User: The target is the RGS domain of regulator of G-protein signaling 1 from Xenopus laevis, and the binder is a nanobody.

Target sequence: SLEKLLVSEEGQAVFRAFLKSEFSEENIEFWLACEDYKATNDSEELRCKANVIYQEFIQPNANKQINIDFSTRNSVTKDLLEPTKATFNGAQKMIFILMERDSYPRFLKSEIFFRLA

Starting nanobody: EVQLVESGGGVVQPGRSLRLSCAASGFRVSFSEMHWVRQAPGKGLEWIGNIDILGITDYNPSLKSLVTISRDDSTNTLYLQMNSLRAEDTAIYYCARESLIRLGGKPYFDSWGKGTLVTVSS

Backbone model:
């Protein structure tokens, strides 16, 4: 499963390489950034990371903008005023489901996957 | 614990070739994006090149004809082959592992070796 794949650094690395070959690596990069964000305990560091994640993946004209719906994007934008560990949870779940339904089935048929097995 | 140990440096005459090694432990180099970086005396860091998990290499355009990066998965070792060495190649050479966590759009290296000194002099 995609959940099991993303538990290990090696699984994360090969999946990212696959997504990069399809020009969609922003999805796994966002997902991993959210995992790192949730592991952050310092409140000042948390606020800084929230702004970087927003600028890189979410804001209009972001360089690596992720494909999330308008309501989710607005919710994250609103929450940036006082971010919490939960700020990106909705967006992260949407991106996981996107990867699970779209990219992951193709990954399982890829040469990169067979290197892991 | 992740560790990177460079070796193979030393004093070498101009025009000669030298191969540097980077022994890795705590992770497998074949599942990482690995880089070589150097720092000449009194200068900033200069990126040499990388090898990705597919074995595809990319190089600093100014060094492209002079260097080759490879790895040996069975010994978990990264290599830098340098040819036609010149005095300006005198530097401390580091291997580094790129983090999977990317913030701010720039590559972040989460592990570095201590470096190996290469001195090119007649």
């Amino acid at each position: 499963s995609l959940e099991k794949l993303l538990v290990s650094e090696e699984g994360q690395a090969v999946f990212r390489a696959f997504l990069k070959s399809e020009f969609s690596e922003e999805n796994i990069e966002f997902w991993l950034a959210c995992e790192d964000y949730k592991a952050t305990n310092d409140s000042e560091e948390l606020r800084c990371k929230a702004n970087v994640i927003y600028q890189e993946f979410i804001q209009p004209n972001a360089n690596k903008q992720i494909n999330i719906d308008f309501s989710t994007r607005n919710s994250v934008t609103k929450d940036l005023l006082e971010p919490t560990k939960a700020t990106f949870n909705g967006a992260q779940k949407m991106i996981f489901i996107l990867m699970e339904r779209d990219s992951y089935p193709r990954f399982l048929k890829s040469e990169i996957f067979f290197r892991l097995a | 614990e992740v560790q990177l140990v460079e070796s193979g440096g030393g004093v070498v005459q101009p025009g000669r070739s030298l191969r540097l090694s980077c022994a890795a432990s705590g992770f497998r180099v074949s599942f990482s994006e690995m880089h070589w970086v150097r720092q000449a005396p009194g200068k900033g860091l200069e990126w040499i090149g990388n090898i990705d998990i597919l074995g595809i290499t990319d190089y600093n355009p100014s060094l492209k004809s002079l260097v080759t990066i490879s790895r040996d998965d069975s010994t978990n070792t990264l290599y830098l082959q340098m040819n036609s060495l010149r005095a300006e190649d005198t530097a401390i050479y580091y291997c580094a592992r790129e983090s999977l966590i990317r913030l701010g759009g720039k590559p972040y290296f989460d592990s570095w070796g201590k470096g190996t000194l290469v001195t090119v002099s007649s």

Where do they meet?

Expert: At a mostly helical site, where the target's nonpolar Ala13, Val14, Ala17, Ile112 and Leu116 lie among charged residues such as Glu10, Arg16 and Arg115. Numbering runs sequentially along each chain, without an antibody scheme. The structures are computed, so every binding effect is a prediction rather than a measurement.

User: In the first trial, would Leu54→Asn in CDR2 leave the nanobody binding any differently?

Expert: No, predicted binding is essentially unchanged, so the starting design stays. Leu54 rests against the target's Ile112. The polar asparagine yields no reliable pose, so contacts cannot explain the tie.

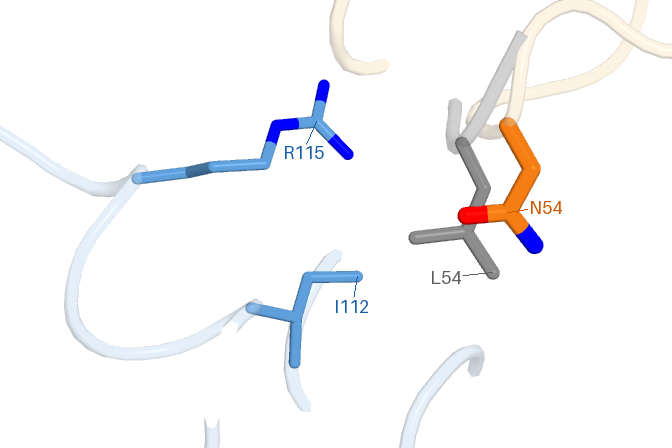
Leu54→Asn near target Ile112 and Arg115, with the old side chain gray, the new one orange and target residues blue. The close-ups each come from a single predicted structure, whose polar contacts are dashed; a bond that most other predictions lack is treated as absent in the text.

User: Does Ser32→Ala in CDR1 hurt binding?

Expert: No, it is predicted to help, and this becomes the best design so far. The replacement removes a hydroxyl, but neither residue touches the target consistently, so contacts leave the gain unexplained.

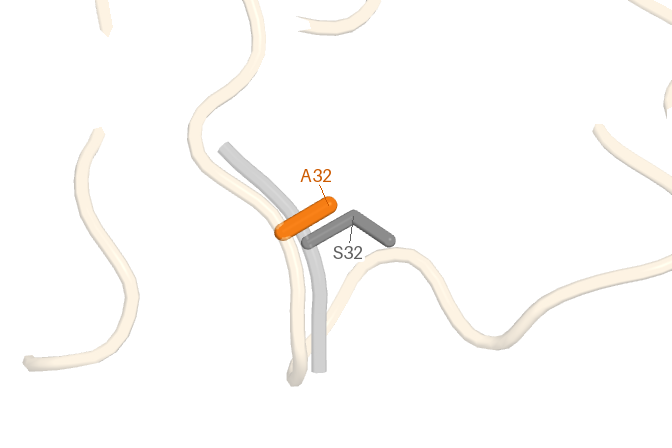
Ser32→Ala, with no target residue close enough to draw.

User: What is the verdict on Arg28→Lys in CDR1: tighter, looser or the same?

Expert: Looser, by prediction, so Arg28 stays. It forms a salt bridge with the target's Glu10, whereas the lysine variant cannot be placed reliably. Both are positive, which suggests that arginine's reach or its broad guanidinium group matters.

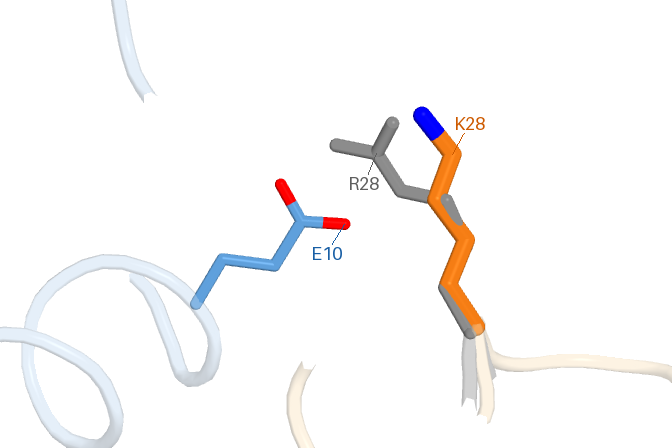
Arg28→Lys beside target Glu10.

User: Good or bad for binding: Ser30→Glu in CDR1 with Ile53→Tyr in CDR2?

Expert: Bad, with a large predicted loss, and both are dropped. Ser30 only grazes the target's Arg115, while Ile53 sits against target Ala17 and Ile112 and makes a backbone hydrogen bond to Arg115. No dependable pose emerges afterward. Tyrosine may be too bulky here, but its effect cannot be separated from the glutamate's.

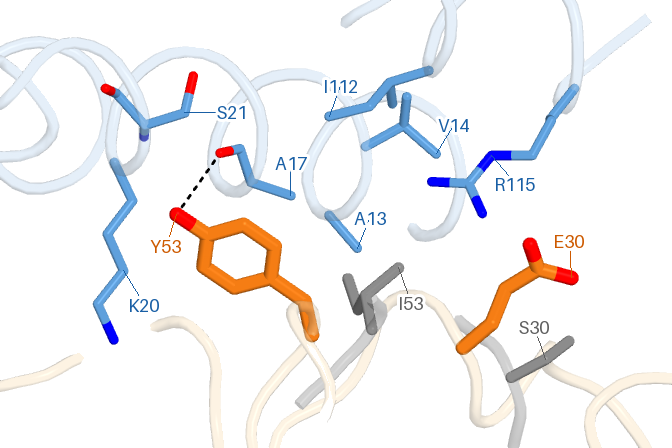
Ser30→Glu and Ile53→Tyr near target Ala17, Ile112 and Arg115.

User: Would Arg28→Tyr with Ile101→His in CDR3 bind any differently from the best design so far?

Expert: Yes, far more weakly in the prediction, so neither is kept. Arg28 pairs with target Glu10, and Ile101 leans on target Asp36. The new contacts are uncertain. Tyrosine cannot form that salt bridge and histidine is more polar than isoleucine, so either could contribute.

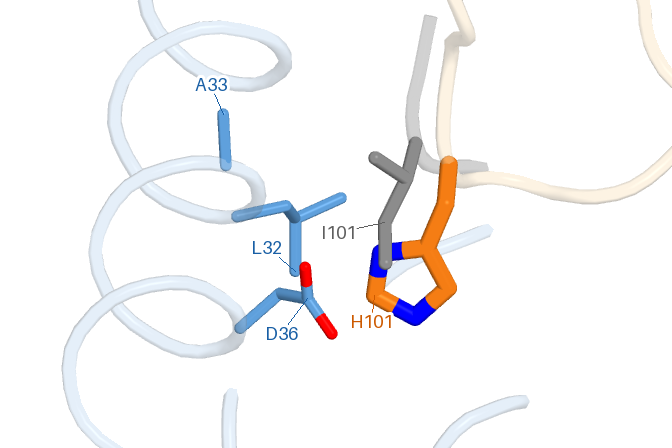
Ile101→His near target Leu32, Ala33 and Asp36.

User: Does Val29→Ile in CDR1 with Ile53→Leu hurt binding?

Expert: No, the pair is predicted to help slightly and is carried forward. Position 29 makes no lasting target contact either way. Leu53 meets the target's Ala13, Val14 and Leu116, replacing isoleucine's contacts with Ala17, Ile112 and Arg115. A close approach between framework Arg71 and target Arg115, both positive, also disappears. Better nonpolar fit or less repulsion might explain the gain, though neither replacement is isolated here.

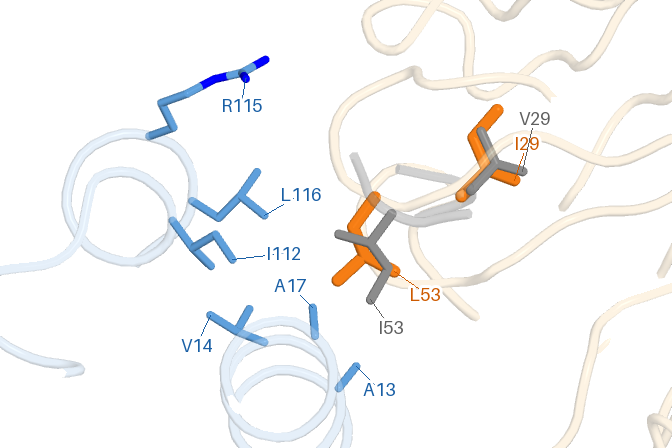
Val29→Ile and Ile53→Leu, with target Ala13, Val14, Ala17 and Leu116.

User: Tighter, looser or the same with Glu98→Trp in CDR3?

Expert: Much looser, as modelled, so Glu98 remains. It just brushes the target's Arg16, and the tryptophan variant has no trustworthy placement. A large neutral ring may suit that positive neighbor less well than a carboxylate does.

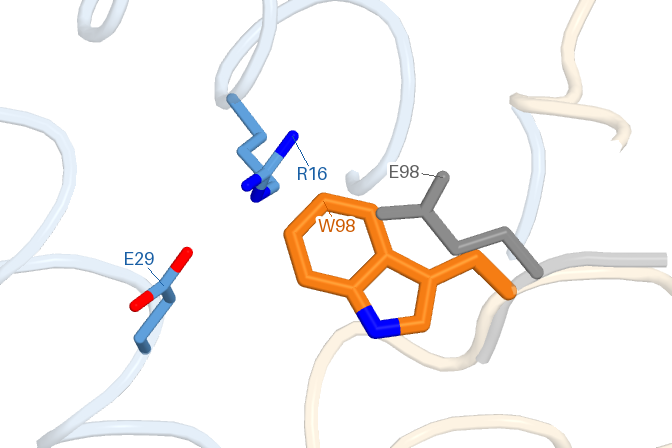
Glu98→Trp near target Arg16 and Glu29.

User: Is Arg28→Tyr with Phe31→Asn, both in CDR1, good or bad?

Expert: Bad: predicted binding falls sharply, and the pair is discarded. It removes both the charge that pairs with target Glu10 and the ring lying against target Glu10, Val14 and Leu116. The resulting pose is unclear, and either loss could matter.

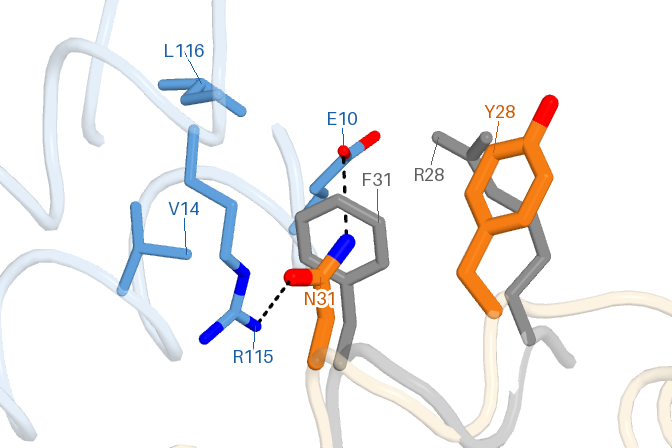
Arg28→Tyr and Phe31→Asn near target Glu10, Val14 and Leu116.

User: Would Leu100→Tyr with Gly104→Lys, both in CDR3, change binding?

Expert: Yes, it is expected to be far weaker, so neither stays. Leu100 nestles against target Gln12 and Ala13, and Gly104 skims target Glu56. The variant has no reliable pose. Tyrosine might crowd the helix, or losing glycine might restrict the loop.

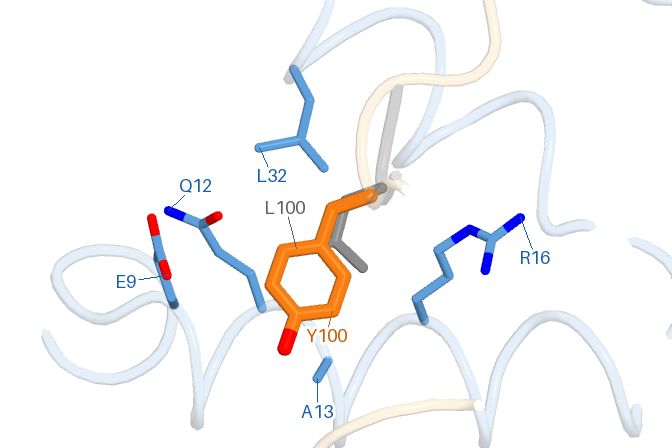
Leu100→Tyr near target Gln12, Ala13 and Arg16.

User: Does Ala32→Ser with Asp52→Glu in CDR2 hurt?

Expert: Yes, it hurts predicted binding, and both are set aside. Position 32 still has no stable contact. The longer Glu52 gains a salt bridge to target Lys20, where Asp52 had no steady partner, but the binder's Glu33 loses its own bridge to that lysine. Binder Leu53 and Arg102 also stop packing against target Leu116 and Glu29, respectively. The new bridge may merely displace another, and restoring serine undoes an earlier gain.

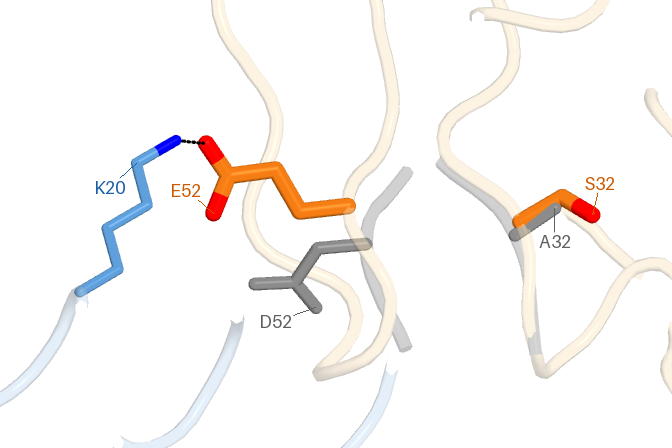
Ala32→Ser and Asp52→Glu, with target Lys20.

User: What is the verdict on Phe31→Tyr with Glu33→Trp in CDR1?

Expert: Tighter, by prediction, making this the best design so far. Tyr31 keeps the ring's contacts with target Glu10, Val14 and Leu116 and adds a hydrogen bond to Leu116's backbone. Position 33 trades salt bridges with target Arg16 and Lys20 for packing across Ala13, Arg16, Ala17 and Lys20. The small alanines plausibly leave room for a broad ring, though the credit belongs to the pair.

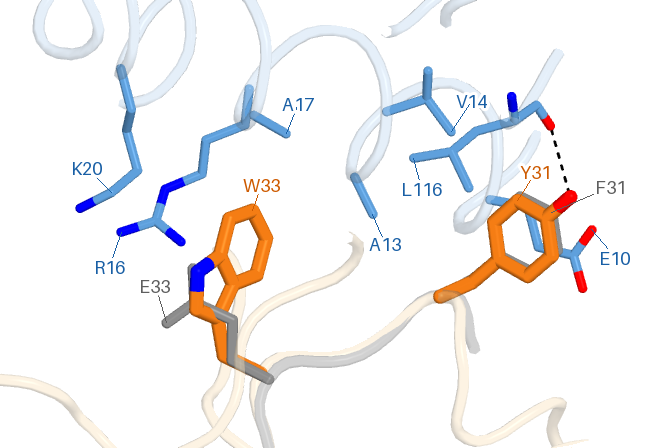
Phe31→Tyr and Glu33→Trp near target Val14, Arg16, Lys20 and Leu116.

User: Good or bad: Tyr31→Leu with Trp33→Phe?

Expert: Bad, by a wide predicted margin, so Tyr31 and Trp33 stay. No convincing pose emerges. Leucine lacks the hydroxyl that reaches target Leu116, and phenylalanine offers less surface to the helix around target Ala17, so being hydrophobic is probably not enough.

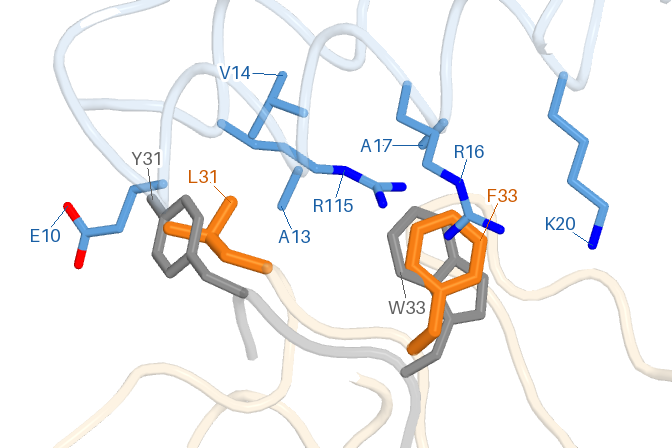
Tyr31→Leu and Trp33→Phe near target Glu10, Val14, Arg16 and Ala17.

User: Would Leu53→Ile alone make the nanobody bind differently?

Expert: Yes, more weakly as computed, so leucine stays. Isoleucine keeps contact with target Leu116 but exchanges Ala13 and Val14 for Ala17. Binder Trp33 also loses its packing against target Arg16, as does binder Leu54 against target Arg115 and Leu116. Since leucine and isoleucine are the same size, branching next to the backbone probably fits less well.

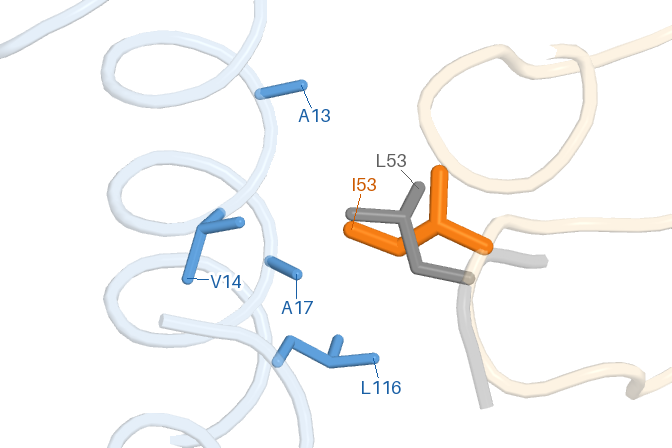
Leu53→Ile near target Ala13, Val14, Ala17 and Leu116.

User: Does Trp33→Ile with Leu53→Val hurt binding?

Expert: Yes, the predicted harm is large, and neither is retained. Trp33 and Leu53 together cover the target's helix face from Ala13 to Lys20, plus Leu116. The smaller, beta-branched replacements may leave that surface underfilled, though their placement is uncertain.

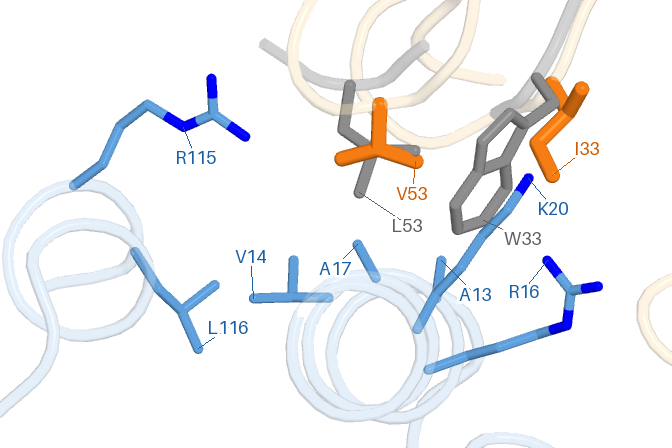
Trp33→Ile and Leu53→Val near target Ala13, Val14, Lys20 and Leu116.

User: Tighter, looser or the same with Tyr31→Phe and Trp33→Tyr?

Expert: Looser in the prediction, so both are dropped. Phe31 still meets target Glu10 and Val14 but loses the packing and hydrogen bond at Leu116, while Tyr33 covers only target Ala17. Elsewhere, binder Leu53 and Arg102 gain packing against target Ala17 and Arg16, respectively, and binder Leu54 gains a backbone hydrogen bond to target Arg115. These apparently do not compensate.

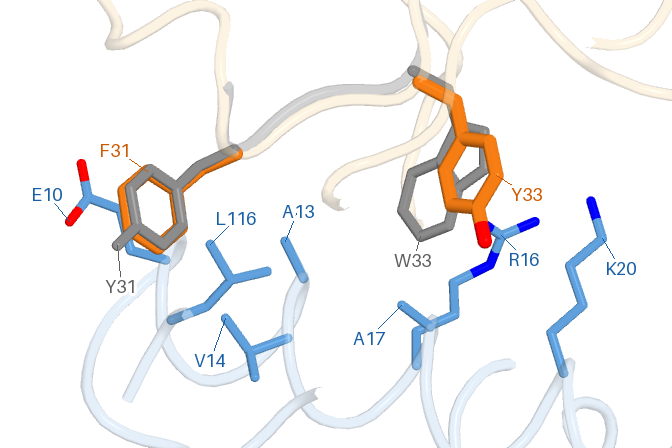
Tyr31→Phe and Trp33→Tyr near target Glu10, Val14, Ala17 and Leu116.

User: Which design is best overall?

Expert: The one carrying Val29→Ile, Phe31→Tyr, Ser32→Ala, Glu33→Trp and Ile53→Leu. It is predicted to bind far better than the start, with moderate confidence in its interface.

Final sequence: EVQLVESGGGVVQPGRSLRLSCAASGFRISYAWMHWVRQAPGKGLEWIGNIDLLGITDYNPSLKSLVTISRDDSTNTLYLQMNSLRAEDTAIYYCARESLIRLGGKPYFDSWGKGTLVTVSS

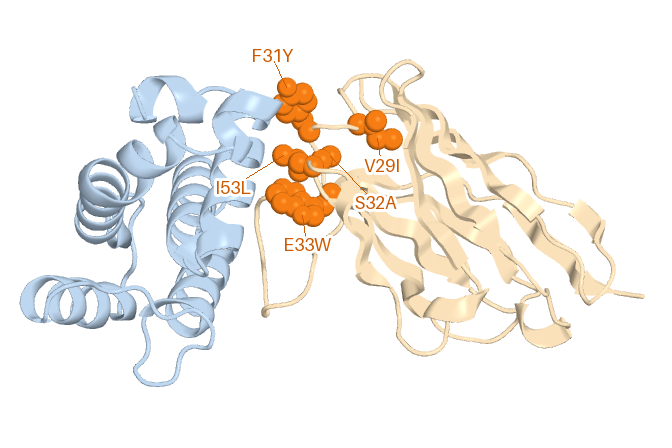
The final complex, with the target pale blue, the binder pale orange and side chains that differ from the start as orange spheres.

User: What does this target want from a binder?

Expert: The predictions favor broad, well-shaped packing over the target's Ala13, Val14, Ala17 and Leu116. On the binder, that means a hydrogen-bonding tyrosine at 31 together with tryptophan at 33, and leucine over isoleucine at 53. They also favor arginine at 28 opposite target Glu10, and alanine over serine at 32.

In the modelled CDR3, Glu98 and Arg102 form salt bridges with target Arg16 and Glu29, respectively, although Arg102 also lies near positive target residues. Binder Leu100, Ile101 and Leu103 add aliphatic packing, and Gly105 hydrogen-bonds through its backbone to target Glu56.

The predictions argue against lysine at binder position 28 and tryptophan at 98. Less certainly, because the replacements come in pairs, they discourage smaller side chains at 31 and 33 and tyrosine at 53 or 100.